An exposed strand edge asks a binder for backbone hydrogen bonds, while the nonpolar patch beside it needs covering without stranding the charged residues on its rim. This is the problem posed by the KH type-2 domain of small ribosomal subunit protein uS3 from Leptospira borgpetersenii serovar Hardjo-bovis. Every structure and effect on binding here comes from computation, not experiment.

Target: IRKFIQSRFSNAGVVKVVIERFPEKINVNLHTAKPGIVIGQKGSNIEAVKKILKTMTEKPVNLNIIEVK

Starting nanobody: EVQLVESGGGLVKPGGSLRLSCAASGFTVSSFYMAWFRQAPGKEREFVSAISYSGSTQYADSVKGRFTISRDNAKNSLYLQMNSLRAEDTAVYYCARIDVWYGPIRENWADYWGQGTLVTVSS

Folding the sequences together gives this model.
Amino acid sequence: IRKFIQSRFSNAGVVKVVIERFPEKINVNLHTAKPGIVIGQKGSNIEAVKKILKTMTEKPVNLNIIEVK
Amino acid sequence: EVQLVESGGGLVKPGGSLRLSCAASGFTVSSFYMAWFRQAPGKEREFVSAISYSGSTQYADSVKGRFTISRDNAKNSLYLQMNSLRAEDTAVYYCARIDVWYGPIRENWADYWGQGTLVTVSS
Repeated sequence: IRKFIQSRFSNAGVVKVVIERFPEKINVNLHTAKPGIVIGQKGSNIEAVKKILKTMTEKPVNLNIIEVK
Repeated sequence: EVQLVESGGGLVKPGGSLRLSCAASGFTVSSFYMAWFRQAPGKEREFVSAISYSGSTQYADSVKGRFTISRDNAKNSLYLQMNSLRAEDTAVYYCARIDVWYGPIRENWADYWGQGTLVTVSS
């Protein structure tokens, strides 16, 4: 999960990825300097990422995007 | 299987109040991001309110101060308390489970939707 996010968002200033695993879900807290790049136009980029993560983990994934200054 | 069922809609006069309910099955409401959207006739579906699994909340500017989102973990339900209702609040209100949290919540971040409950605000 971490390597995928870092590779996908190499140009978005991702400084920290915190992953919390639970039996019924996974929480991903993505710290980025450039949330606009992570989110994409009309939220389409992060939408594509959430689908891939759901396939990789076979669990629901909650994505929290945190802007760092 | 994930299911969301809204209830509590109806006819109310301007200035009145309603509380909408969303009963969830197949998942624990308090573990996910949850949201309310609404769609007026002839318009696009718009964001109303959201609550994160940590309890943080968001509201659309048009409803801020009048609507309150909450949840009841024992009943596995999401609520929207709507006060000071106006004619422009007339819409079908939808409960949704959201899997992305950042800034204004977008409808394409929902993975499950309820069927909707109609709220009509009219004299």

Numbering is sequential along each chain. Initially, the binder's CDR3 loop pairs with the target strand at L63 and I65 and covers helical residues P35, I39 and I46, while CDR1 and CDR2 meet target K25, N27 and N62. Each mutant is made from the reference, the best binder so far.

## Mutant 1

The predicted binding verdict on D99->Q + W101->V is far worse. In the reference, binder D99 forms a salt bridge with target K50, and binder W101 pairs its backbone with target L63 and I65. Glutamine gives up the charge, but the mutant cannot be placed reliably, so the cause stays open.

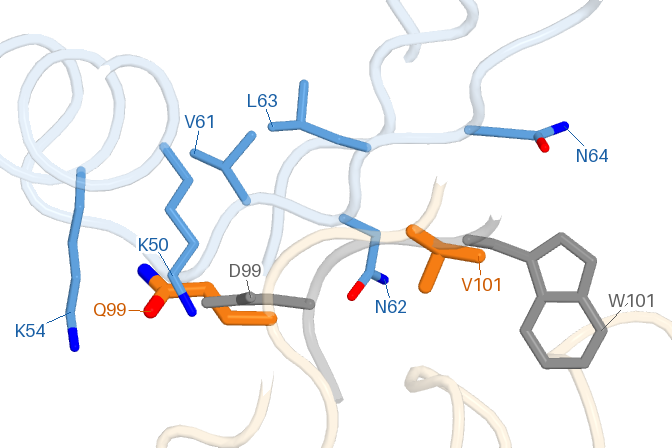
D99->Q + W101->V overlaid on the reference pose near target K50 and L63, with old side chains gray, new ones orange and target residues blue. Throughout, dashed lines are the polar contacts of just the one model drawn; a bond that most other predictions lack is treated as absent in the text.

## Mutant 2

Following V100->Q + W101->H, the complex is predicted to be much less stable. Binder V100 rests against target I46 and L63, beside the strand pairing made by binder W101. A polar amide may suit that greasy spot poorly, though no dependable pose emerges to show it.

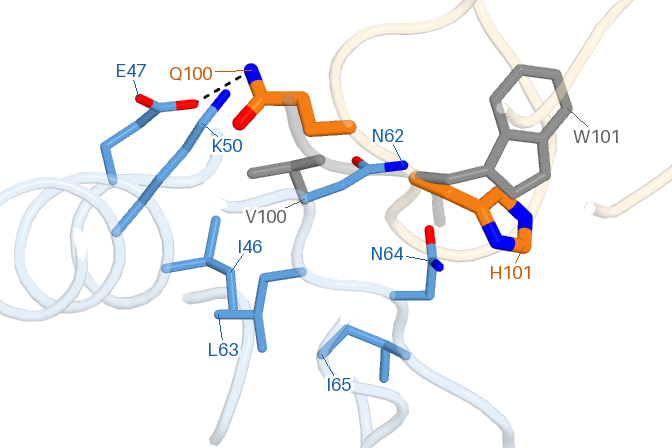
V100->Q + W101->H with target I46, L63 and I65.

## Mutant 3

When I98->V + Y102->F enters the reference, predicted binding improves. Binder residue 98 only grazes target N62 in either form, and binder F102 covers target P35, I39 and I65 as tyrosine does. These unchanged contacts do not explain the gain. Both mutations are carried forward.

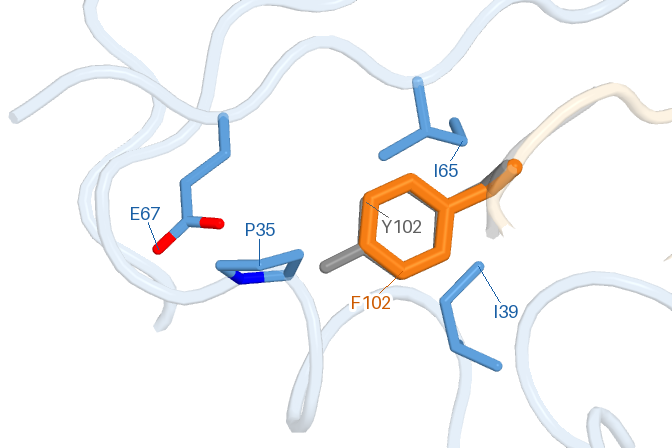
Y102->F beside target P35, I39, I65 and E67.

## Mutant 4

The computed outcome of F32->W + D99->M is a large loss of engagement. Binder F32 normally lies against target K25 and P60, where tryptophan may be too bulky, and methionine cannot keep the salt bridge to target K50. The new placement is uncertain, and neither mutation can be singled out.

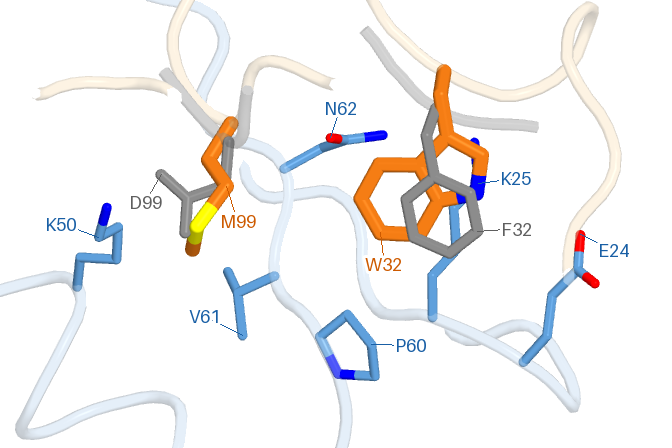
F32->W + D99->M with target K25, K50 and P60.

## Mutant 5

Against the target, F32->L + R106->S + N108->Y is predicted to perform far worse than the reference. It removes the ring on target K25 and P60, the arginine against target K42, and the asparagine that hydrogen-bonds to target E47 and the K42 backbone. No trustworthy pose shows which loss matters.

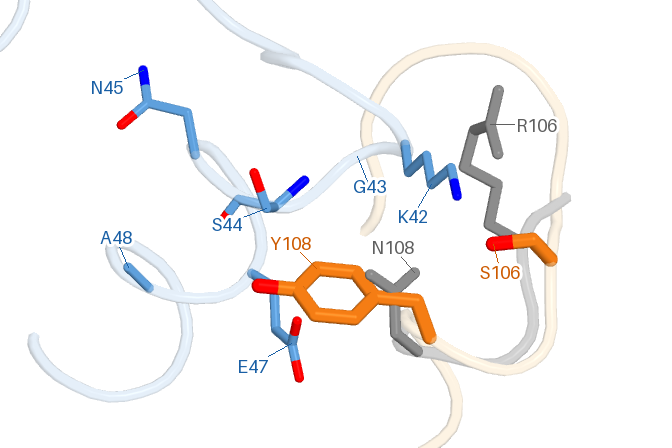
R106->S + N108->Y overlaid on the reference pose near target K42 and E47.

## Mutant 6

Next comes Y53->D + D99->W, and the result is expected to bind more tightly than the reference. Binder D53 keeps a hydrogen bond to target N27 and adds a salt bridge to K25. Binder W99 retains the backbone bond to target L63 and spreads its ring over I46, K50 and L63.

Target K50 finds a new salt-bridge partner in binder D111, so the design plausibly buries more nonpolar surface without leaving that charge alone. Binder S31 and F32 also reach target E24, while binder R106 and N108 release target K42 and E47, respectively. Both mutations are kept, their separate shares unknown.

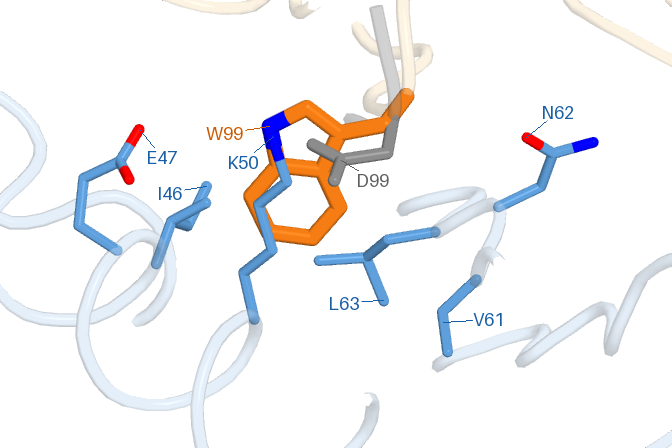
D99->W among target I46, K50 and L63.

## Mutant 7

For F102->I + R106->T, the verdict is sharply worsened binding in the model. Binder F102 covers target P35, I39 and I65, whereas binder R106 merely brushes I39. The pose shifts and neither replacement holds a lasting contact, perhaps because the flat ring helps seat the loop.

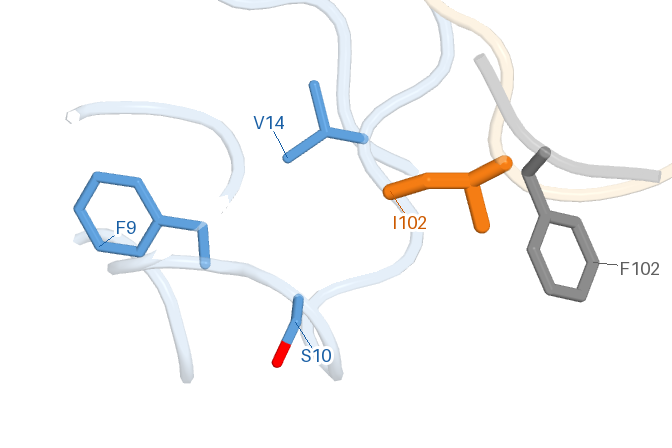
F102->I with target F9, S10 and V14, the reference binder overlaid on the mutant's pose.

## Mutant 8

Following T57->I + Q58->K + F102->Y, the modelled complex is more stable. Binder Y102 keeps the packing on target P35, I39 and I65 and now hydrogen-bonds to E67, while binder W101 gains contact with target N64. Binder positions 57 and 58 make no persistent contact before or after. The hydroxyl is a plausible contributor in this setting, but it is not isolated, and mutant 3 improves while removing it. All three mutations join the reference.

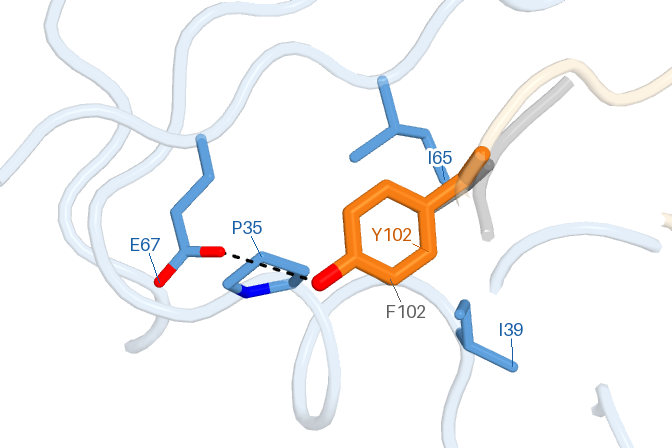
F102->Y beside target P35, I39, I65 and E67.

## Mutant 9

When D53->N + W99->D is introduced, predicted binding weakens greatly. Neutral binder N53 only skims target K25 and N27. Binder D99 recovers its salt bridge to target K50 but lacks tryptophan's packing on I46 and L63, and binder S31 loosens too. Renewed contacts from binder R106 and N108 apparently cannot compensate.

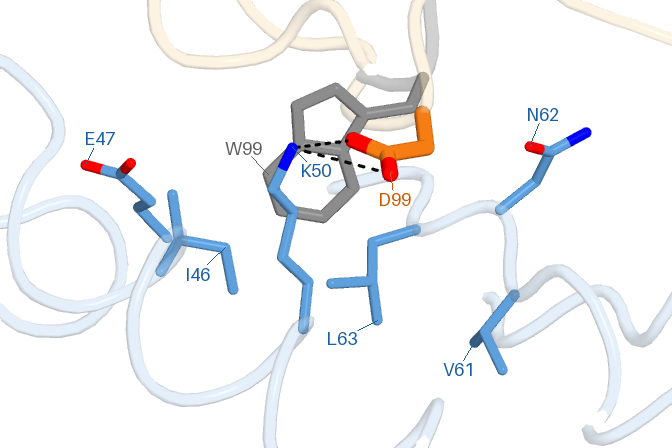
W99->D among target I46, K50 and L63.

## Mutant 10

The expected outcome of Y33->H + W99->Q + W101->P is a heavy loss. The mutations replace binder rings lying along target N62, L63 and N64. Proline also lacks the backbone NH used in strand pairing, a likely liability, although the mutant's position is unresolved.

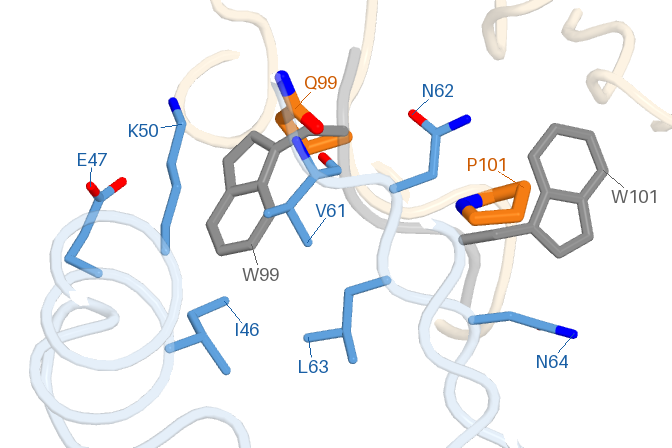
W99->Q + W101->P overlaid on the reference pose near target I46, L63 and N64.

## Mutant 11

The T28->A + F32->W form performs far worse than the reference in the prediction. Alanine loses binder T28's hydrogen bond to target E24. Binder W32 leaves phenylalanine's seat on target E24, K25 and P60 and only grazes E47, while binder S31 sheds contacts. The larger ring may not fit, but the lost hydrogen bond could also matter.

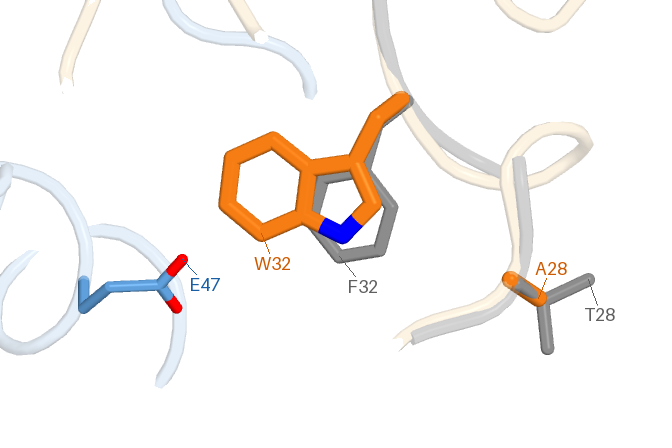
T28->A + F32->W with target E47, the reference binder overlaid on the mutant's pose.

## Mutant 12

Here T28->H + W99->Y + W101->Q is evaluated, giving a much looser predicted binder. It replaces the threonine bonded to target E24, shrinks the ring over target I46, K50 and L63, and removes the one against target N64. Without a credible pose, the new contacts are unknown.

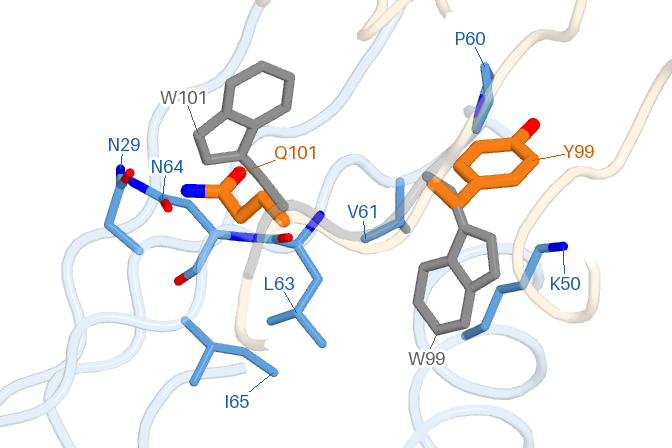
W99->Y + W101->Q overlaid on the reference pose near target K50, L63 and N64.

## Mutant 13

The computed verdict on V100->M + W101->Y is much poorer binding. Binder M100 lies on target L63 and I65 instead of I46. Binder Y101 keeps the backbone bond to target L63 but loses that to I65, along with the packing on N64, and binder S31 loosens. The longer methionine may be disturbing the strand pairing.

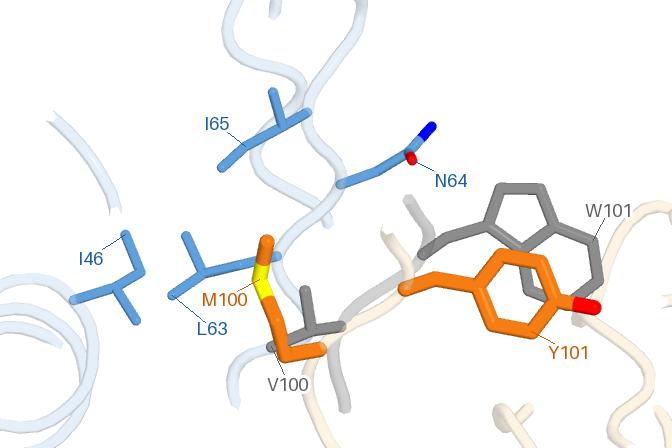
V100->M + W101->Y with target I46, L63, N64 and I65.

## Mutant 14

Following S31->N + W101->T, the complex is expected to be far less stable. Binder T101 preserves the strand pairing and hydrogen-bonds to target N64. Binder N31, however, loses serine's packing on target E24 and K25 and its backbone bond to N62, and binder Y33 and D53 also lose contacts. This suggests that CDR1 needs a small residue here, though the missing tryptophan may contribute.

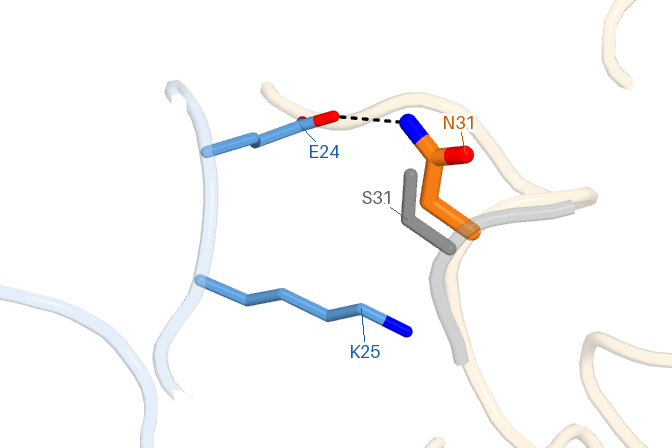
S31->N beside target E24 and K25.

## Mutant 15

When F32->L + W99->Y is introduced, modelled binding is severely weakened. Reference F32 lies on target E24, K25 and P60, and reference W99 on target I46, K50 and L63. Smaller side chains may underfill both sites, but no reliable structure confirms this.

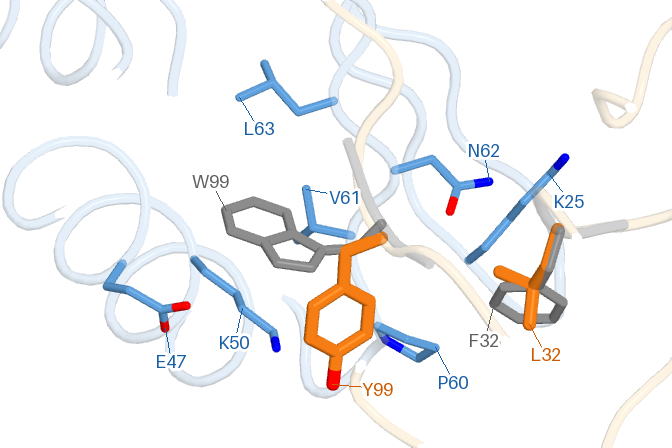
F32->L + W99->Y overlaid on the reference pose near target K25, K50, P60 and L63.

## Mutant 16

The outcome of S31->T + Y102->P + R106->N is a steep fall in predicted engagement. Threonine adds a branch where binder S31 meets target E24 and K25, and proline removes the ring and hydroxyl serving target P35, I39, I65 and E67. Binder R106 has little contact to lose. The first two are likelier culprits, although the pose is undetermined.

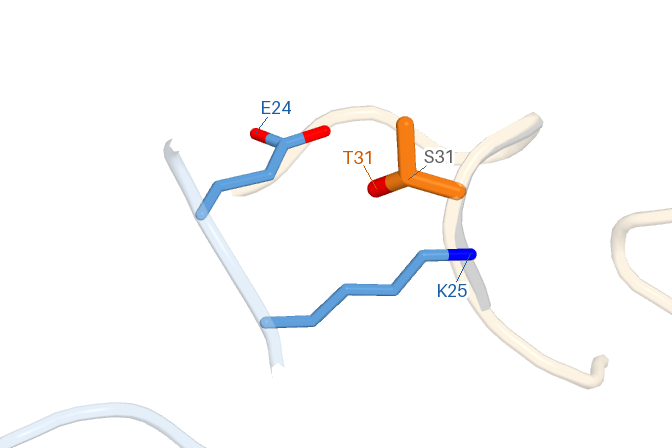
S31->T overlaid on the reference pose beside target E24 and K25.

## Mutant 17

Against the target, Y33->H + V100->M + Y102->G is computed to perform far below the reference. Binder H33 trades packing on target N62 and L63 for a hydrogen bond to N64, binder G102 scarcely reaches the patch that tyrosine covers, and binder S31 loosens. Binder M100 extends from target I46 to I39, L63 and I65, apparently too little to offset those losses.

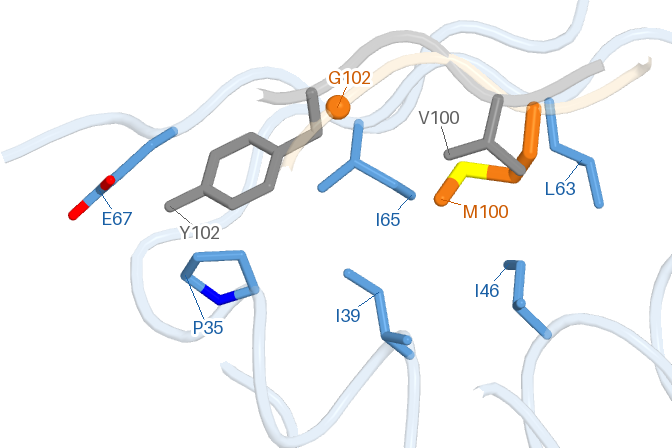
V100->M + Y102->G with target P35, I39, I46 and I65.

## What the target asks for

The best design is mutant 8, predicted to bind far better than the start, with a confidently modelled interface. Its net mutations are Y53->D + T57->I + Q58->K + I98->V + D99->W.

Final sequence: EVQLVESGGGLVKPGGSLRLSCAASGFTVSSFYMAWFRQAPGKEREFVSAISDSGSIKYADSVKGRFTISRDNAKNSLYLQMNSLRAEDTAVYYCARVWVWYGPIRENWADYWGQGTLVTVSS

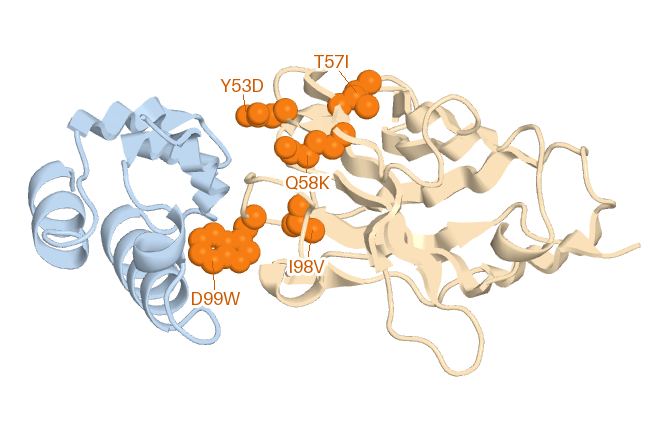
The final complex, with the target pale blue, the binder pale orange and side chains that differ from the start as orange spheres.

The predictions favor a CDR3 whose backbone at 99 and 101 pairs with target L63 and I65, surrounded by nonpolar side chains. Binder W99 covers target I46, K50 and L63, helped by compact V100 and by W109 on the binder, while binder W101 lies on target N64. Binder position 102 suits an aromatic ring over target P35, I39 and I65, with tyrosine also reaching E67.

At the rim, the models favor acids at binder 53 and 111, facing target K25 and K50. In CDR1, they favor small polar T28 and S31 beside target E24, with binder F32 and Y33 providing the packing.

Changes to avoid include proline in the pairing stretch, a nonaromatic residue at binder 102, longer side chains at 31 or 100, and leucine or tryptophan at 32. Every mutant replacing binder W101 also fares badly. Because the mutations always come in groups, these preferences remain inferences about individual positions.